The target, a bacterial rhodanese domain-containing protein: MKLGYTDVYCFRGGIPEWRSFSYPMVVNEASMKMRIKKLKPKKLAKLMKKTDIFVVDVRPKDFKRDSSFIIGSIHCPLLDLTERYHEFPKDKQIVLTDWAMRQSPLAAKYLINEGYPVIGVLKGGIERWKHDNLPVENR

The starting design, a 63-residue minibinder: EPPDEDFAMVTVPDPDTGELKNAIVPSDPDDKGKPSKPKTVTFPKGRRVKVYFVNGKLTIEPQ

The two are predicted to dock like this:
Amino acid sequence: MKLGYTDVYCFRGGIPEWRSFSYPMVVNEASMKMRIKKLKPKKLAKLMKKTDIFVVDVRPKDFKRDSSFIIGSIHCPLLDLTERYHEFPKDKQIVLTDWAMRQSPLAAKYLINEGYPVIGVLKGGIERWKHDNLPVENR
Amino acid sequence: EPPDEDFAMVTVPDPDTGELKNAIVPSDPDDKGKPSKPKTVTFPKGRRVKVYFVNGKLTIEPQ
């Protein structure tokens, strides 16, 4: 797996020490172009009735627009995902959601790269889920 | 759309071991010279680094 960044800079001991990293972006091209399935809210709701789906909501901790969540979902803000992903089950199908599907595809790609069985993202996010009158809980 | 920040997936080497870890960090802003908001990344061995973009470069600062 190839991953890309340009430079790395370090400071130590009051004397600056600079190191530059440059990685070619070539080998990780397939994972960067990864297509993430978008599950319509009613399709996801039907699937959740038949299967124990692990739903992760990646909205920020300070998201003020809406305090409702899909029943049973786990709240893991996107920036916490790097530190918390190993808490997630590797033996359950995983679906990512956020407010309007802006950031859930990135979260899905991250988890797929870490070996998790992601089956998709919620199409239209919690916004569309609620518009479709599907159940939520306030937290 | 708002108030979402743009994010990127990057790979960060542990400065002590060289082990690679994927992380999600705030993206490089369009403003020249303005750094992205730093994100602390913790490696399995406990080492912590701050990670941010500035002028198209990813910077890693050991803690």
């Amino acid at each position: 797996m190839k991953l890309g960044y340009t430079d790395v800079y370090c400071f130590r001991g009051g004397i600056p020490e600079w190191r530059s990293f440059s990685y070619p972006m070539v080998v990780n091209e397939a994972s960067m172009k990864m297509r993430i399935k978008k599950l319509k809210p009613k399709k996801l709701a039907k699937l959740m009735k038949k299967t124990d789906i692990f739903v992760v909501d990646v909205r920020p901790k300070d998201f003020k627009r809406d305090s409702s969540f899909i029943i049973g979902s786990i709240h893991c803000p996107l920036l916490d995902l790097t530190e918390r992903y190993h808490e997630f089950p590797k033996d359950k199908q995983i679906v990512l959601t956020d407010w309007a599907m802006r950031q859930s595809p990135l979260a899905a790609k991250y988890l797929i790269n870490e070996g998790y069985p992601v089956i998709g993202v919620l199409k239209g996010g919690i916004e569309r889920w609620k518009h479709d009158n599907l159940p939520v809980e306030n937290r | 759309e708002p108030p979402d920040e743009d994010f990127a997936m990057v790979t960060v080497p542990d400065p002590d071991t060289g082990e690679l870890k994927n992380a999600i960090v705030p993206s490089d802003p369009d403003d020249k010279g303005k750094p992205s908001k730093p994100k602390t990344v913790t490696f399995p061995k406990g080492r912590r680094v701050k990670v941010y973009f500035v002028n198209g470069k990813l910077t890693i600062e050991p803690q």

The site centres on target helices that present hydrophobic L78, L79, L106 and Y110 beside polar T82 and acidic E83 and E114. The starting binder covers them mainly with strand 1 (F7, M9) and strand 2 (K21 to P26), helped by K39 and T42 of strand 3. Its strand 5 lies along target residues D7 to C10. All structures and binding effects here are computed, not measured, and may be mistaken.

## Variant 1: P2M+D6R+K21P+E61P

P2M+D6R+K21P+E61P is predicted to make the binder bind worse. The variant cannot be placed reliably on the target. K21P removes the charge that pairs with target E83, and prolines, lacking a backbone NH, may disturb strands 2 and 5. The starting design is kept.

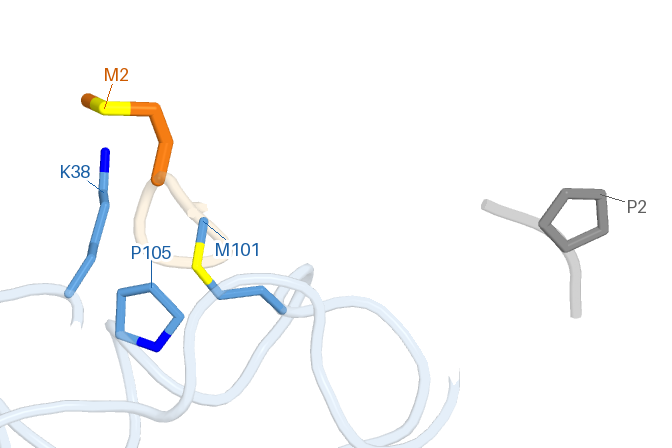
P2M laid onto the earlier pose near target K38, M101 and P105, with the old side chain gray, the new one orange and target residues blue. Each close-up shows one of several predicted models, with close polar atoms joined by dashes; only those that persist from model to model count as bonds in the text.

## Variant 2: T11W+A23D+T40N+P62I

The T11W+A23D+T40N+P62I variant is severely impaired in predicted binding, and its position on the target is uncertain. Binder A23 originally rests against target T82, and binder P62 against target C10. Burying an aspartate beside T82 could be costly, though the mutations cannot be separated.

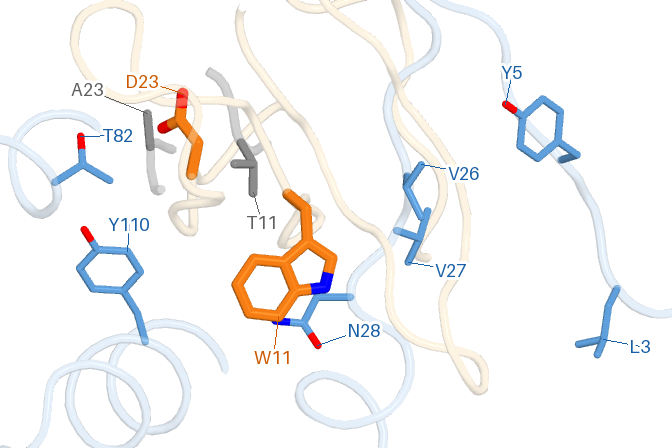
T11W and A23D, with target residues including V26, N28, T82 and Y110.

## Variant 3: L58H+T59F

If L58H+T59F were made, binding would be expected to suffer. In the original strand 5, L58 grazes target D7 and V8, and T59 lies against target Y9. No dependable complex emerges to show what the two new rings do.

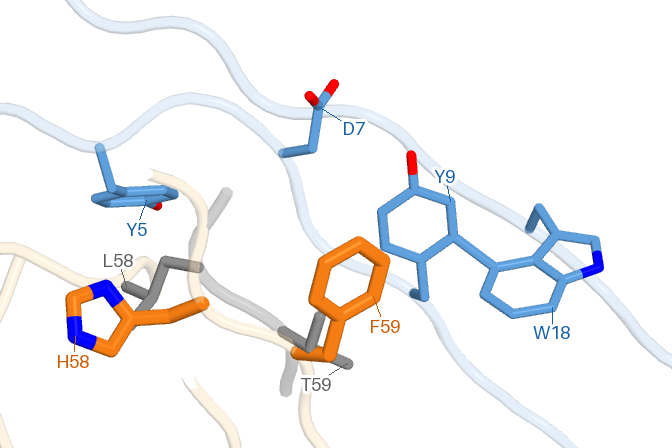
L58H and T59F laid onto the earlier pose, with target Y5, D7, Y9 and W18.

## Variant 4: E1N+T11I+K21E+I60V

E1N+T11I+K21E+I60V weakens predicted binding and leaves the pose unresolved. K21E puts an acid where lysine forms a salt bridge with target E83, so repulsion is plausible. I60V also shortens the side chain that meets target V8.

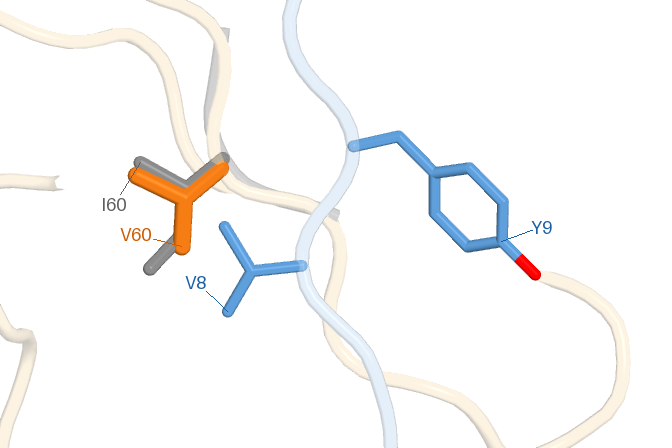
I60V laid onto the earlier pose, with target V8 and Y9.

## Variant 5: E5L+A8Q

In computed binding, the E5L+A8Q variant is improved. Binder loop position 5 trades a backbone hydrogen bond to target Q103 for a light touch, while Q8 in strand 1 brushes target V27 as well as L106. The binder shifts, bringing its V10 and F53 against target V26. The gain may reflect this repositioning, since neither new side chain makes much contact. This becomes the best design so far.

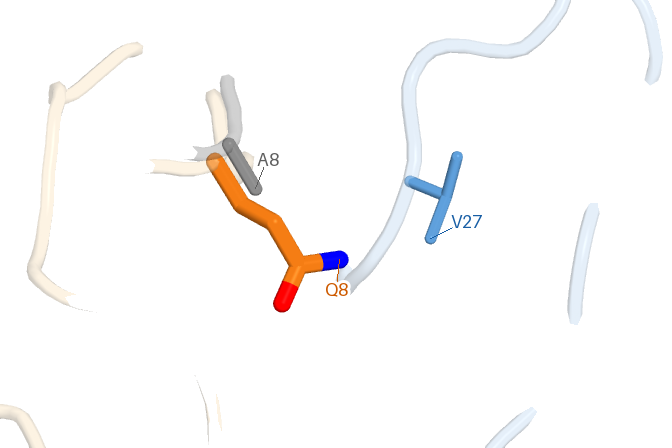
A8Q beside target V27.

## Variant 6: T59V

With T59V, binding would be expected to weaken. Valine keeps this strand 5 position against target Y9 but lacks threonine's hydroxyl. Binder K39 and L58 gain hydrogen bonds, yet the contacts with target V26 disappear, as does a salt bridge from binder D4 to target R102. Those losses may outweigh the gains, and the mutation is dropped.

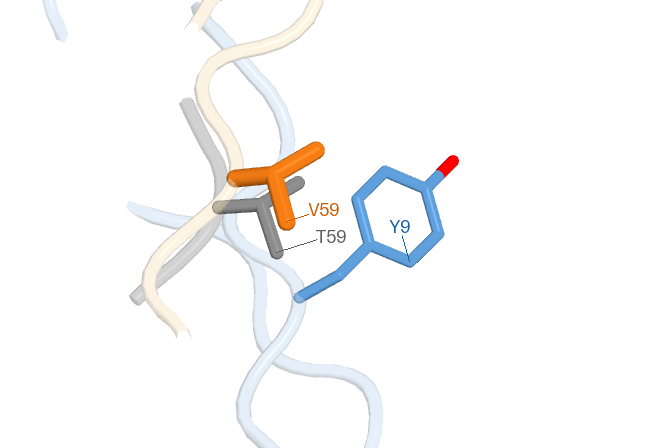
T59V beside target Y9.

## Variant 7: E1R+M9F+P26S+K39R

E1R+M9F+P26S+K39R makes modelled binding worse. In strand 1, F9 keeps methionine's contact with target Y110 and reaches further, including to target M32, L106 and N113. However, binder R1 approaches the like charge of target R102, and R39 lacks the salt bridge that K39 now makes with target E83. The broader packing apparently does not offset the other changes.

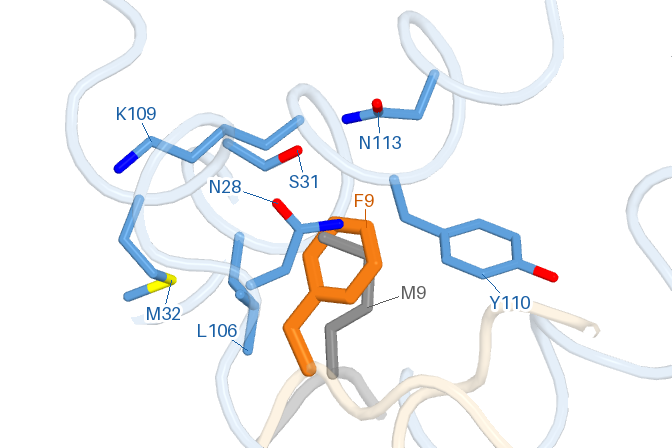
M9F among target N28, S31, M32, L106, K109, Y110 and N113.

## Variant 8: N22F

Predicted binding of the N22F variant is greatly impaired, and no trustworthy pose is found. N22, in strand 2, lies against target Y110, makes a backbone hydrogen bond to it, and also hydrogen-bonds to target E114. A phenylalanine side chain cannot bond to that carboxylate, suggesting that this position needs a polar donor.

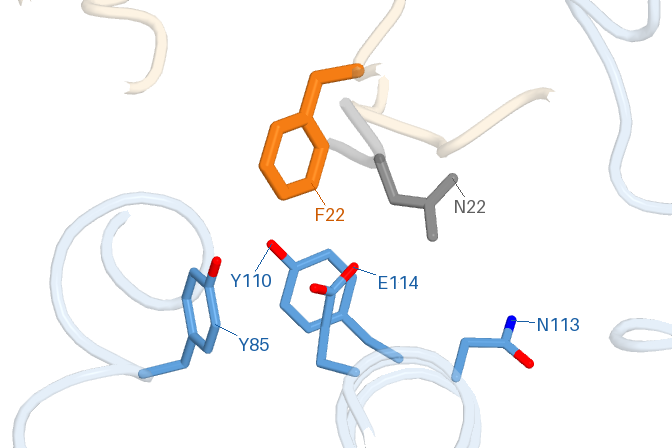
N22F laid onto the earlier pose, with target Y85, Y110, N113 and E114.

## Variant 9: D16N+L20I+I60L+E61A

If D16N+L20I+I60L+E61A were made, binding would be expected to fall sharply. Beforehand, binder L20, I60 and E61 meet target Y23, V8 and F11, respectively. Altered branching and a shorter side chain might spoil those fits, but the variant's placement is too uncertain to tell.

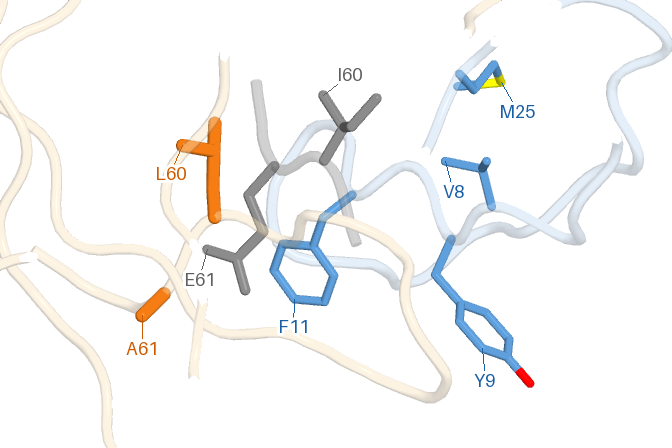
I60L and E61A laid onto the earlier pose, with target V8, Y9, F11 and M25.

## Variant 10: K39V

K39V is predicted to make the binder bind far better. This strand 3 position gives up its salt bridge with target E83 but stays against target L79. Binder A23 and V41 settle onto target T82, and binder K37 onto L79, while contacts with target F21 and V26 are lost. Compact, hydrophobic valine suits a strand and may let the sheet sit closer to the target helix. The best design so far now carries E5L+A8Q+K39V.

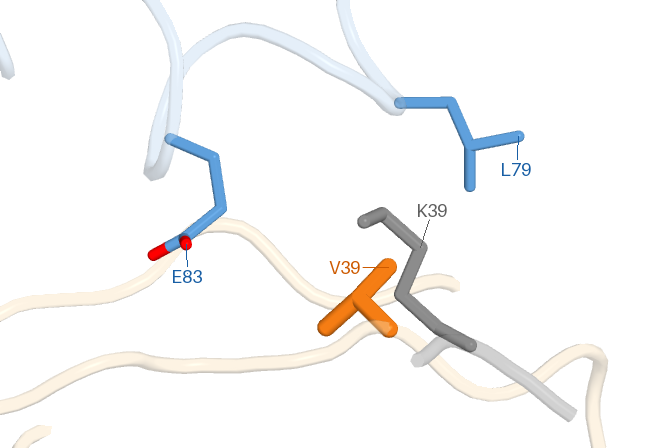
K39V with target L79 and E83.

## Variant 11: A23V

The A23V variant is impaired in modelled binding. Valine in strand 2 still meets target T82, but binder V41 loses its contact with that residue, and new contacts with target M25 and F11 do not compensate. The space beside T82 seems to suit alanine's single methyl group.

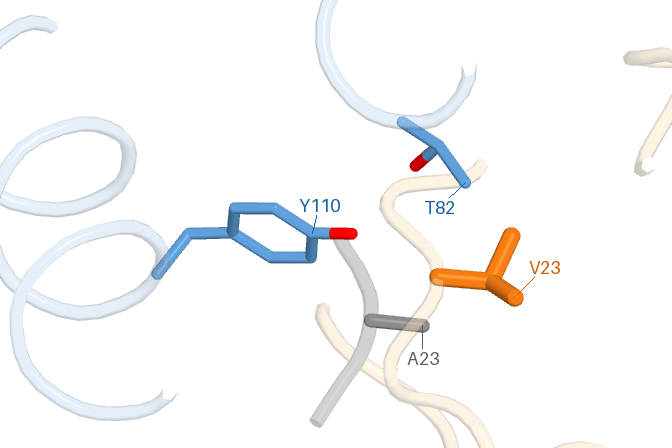
A23V with target T82 and Y110.

## Variant 12: D4W+T11I+A23T+V39W

With D4W+T11I+A23T+V39W, predicted binding would be badly compromised. Binder W39 loses valine's hold on target L79, and binder T23 only skims target T82 and Y110. The pose shifts, breaking the backbone hydrogen bonds from binder N22 to target Y110 and from binder I24 to target T82. Binder W4 and I11 find contacts elsewhere, but bulk at 23 and 39 plausibly unseats strand 2.

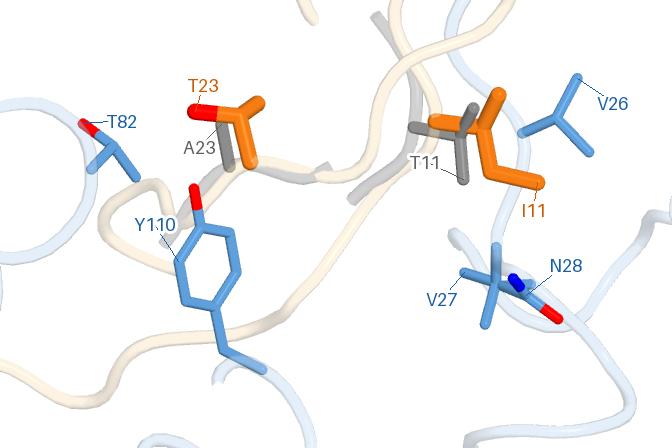
T11I and A23T with target V26, V27, N28, T82 and Y110.

## Variant 13: L58H

L58H makes computed binding far worse. Leucine in strand 5 only brushes target T6 to V8, whereas histidine lies against target M25. Binder T11 gains a backbone hydrogen bond with target V26, but binder K37 and V39 both leave target L79. A more polar residue at this edge may draw the binder off the hydrophobic patch.

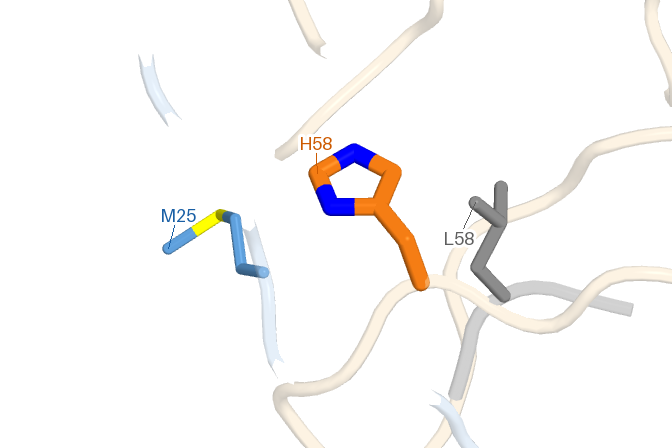
L58H beside target M25.

## Variant 14: L5F

In predicted binding, the L5F variant is impaired. In the best design so far, this binder loop position again makes a backbone hydrogen bond to target Q103, and phenylalanine preserves it. The contacts do not explain the loss.

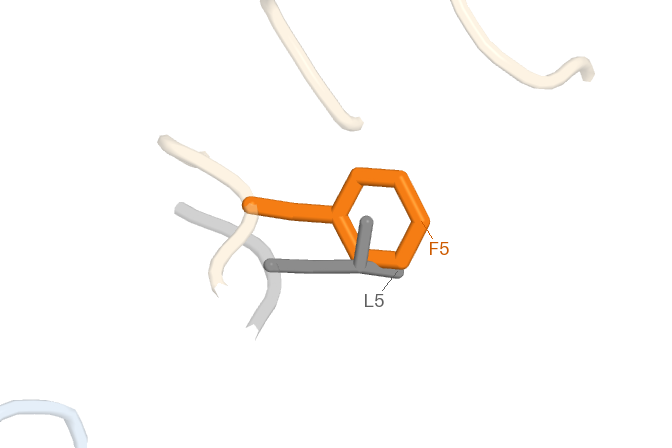
L5F, with no target residue near enough to be drawn.

## Variant 15: L5R+A23V+K37P+E61T

If L5R+A23V+K37P+E61T were made, binding would be expected to weaken greatly. Binder R5 keeps the backbone bond to target Q103, but K37P loses the loop's contact with target L79, and E61T the contact with target F11. Binder V41 leaves target T82, as with A23V alone, so several losses probably add up.

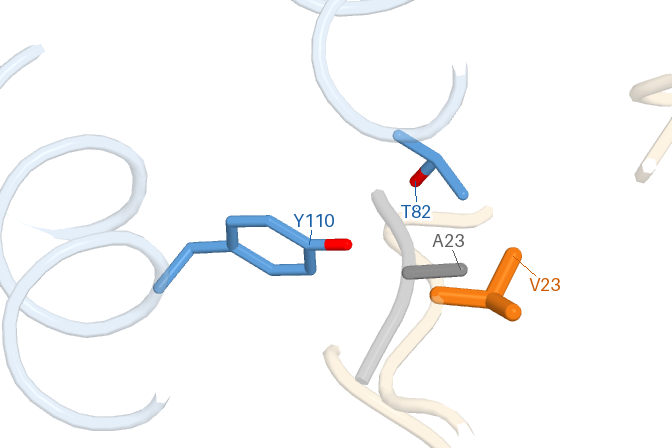
A23V with target T82 and Y110.

## Variant 16: N22R+K37R+V54L+T59V

N22R+K37R+V54L+T59V is predicted to make the binder bind better. Binder R22 keeps both interactions with target Y110, forms a salt bridge with target E114, and lies along target N113, hydrogen-bonding to its backbone. At target L79, binder R37 stays in contact, L5 arrives and V39 departs. Binder V59 leaves target Y9, and binder L54 has no lasting target contact.

Arginine's long chain and charged tip make N22R a likely contributor, though no variant isolates it. All four mutations join the best design so far, including T59V, which was unfavourable alone in an earlier design.

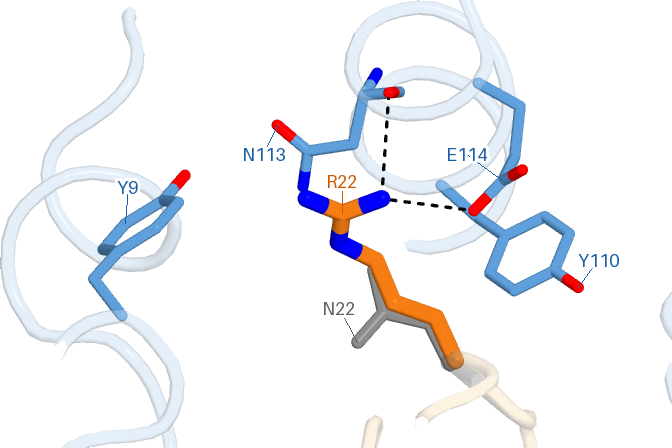
N22R with target Y9, Y110, N113 and E114.

## Variant 17: Q8Y+E61A

The Q8Y+E61A variant is impaired in computed binding. Binder position 8 exchanges a glancing touch on target L106 for contact with target M1, and binder A61 meets target F11. Binder I24 gains target L81, but binder L5 loses target L79, which may matter more.

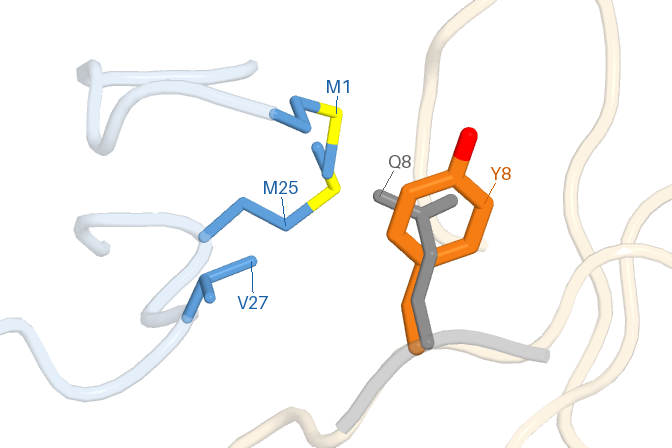
Q8Y with target M1, M25 and V27.

## Variant 18: L5S+P15E+T40Y+F53L

With L5S+P15E+T40Y+F53L, predicted binding would be severely compromised. Binder loop residue E15 replaces proline's backbone hydrogen bond to target R19 with salt bridges to target R12 and R19. However, binder S5 loses target L79, and binder R22 its hydrogen bond to target N113. Target E83 gains binder R48 but loses binder K21 and T42. New charge pairs apparently cannot make up for these losses.

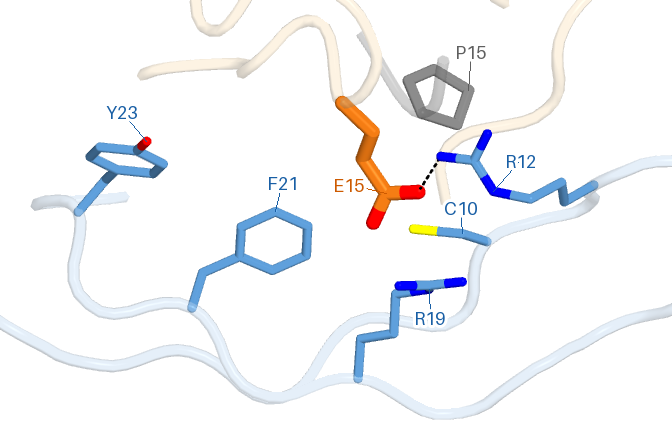
P15E with target C10, R12, R19, F21 and Y23.

## The resulting design

The overall best is variant 16, which carries E5L+A8Q+N22R+K37R+K39V+V54L+T59V. Its interface is modelled with confidence, and it is predicted to bind far better than the starting design.

Its sequence: EPPDLDFQMVTVPDPDTGELKRAIVPSDPDDKGKPSRPVTVTFPKGRRVKVYFLNGKLVIEPQ

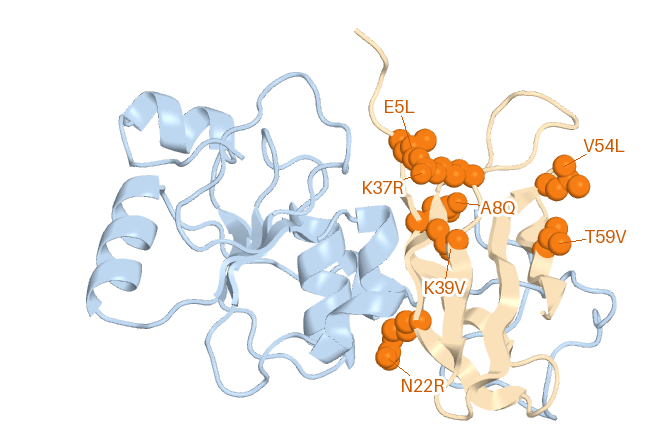
The final complex, with the target pale blue, the binder pale orange and side chains that differ from the start as orange spheres.

## What this target wants

The predictions favour hydrophobic cover for target L78, L79, L106 and Y110, supplied by binder L5, F7, M9, I24 and P26, with a long side chain at 37 also reaching L79. Backbone hydrogen bonds from binder positions 22, 24 and 42 hold the strands against target Y110, T82 and E83. Around this core, they favour positive partners for the target's acids: binder K21 for E83 and binder R22 for E114.

Compact side chains are favoured near target L79 and T82: alanine at binder position 23 and valine at 39, the clearest single gain. Leucine is preferred to histidine at binder position 58 and to phenylalanine at 5.

The predictions argue against phenylalanine at binder position 22 and larger residues at 23. More tentatively, because these mutations come in groups, they disfavour tryptophan at 39, proline at 37 and loss of the positive charge at 21. Extra contacts at the rim tend not to improve predicted binding when the hold on target L79, T82 and E83 loosens.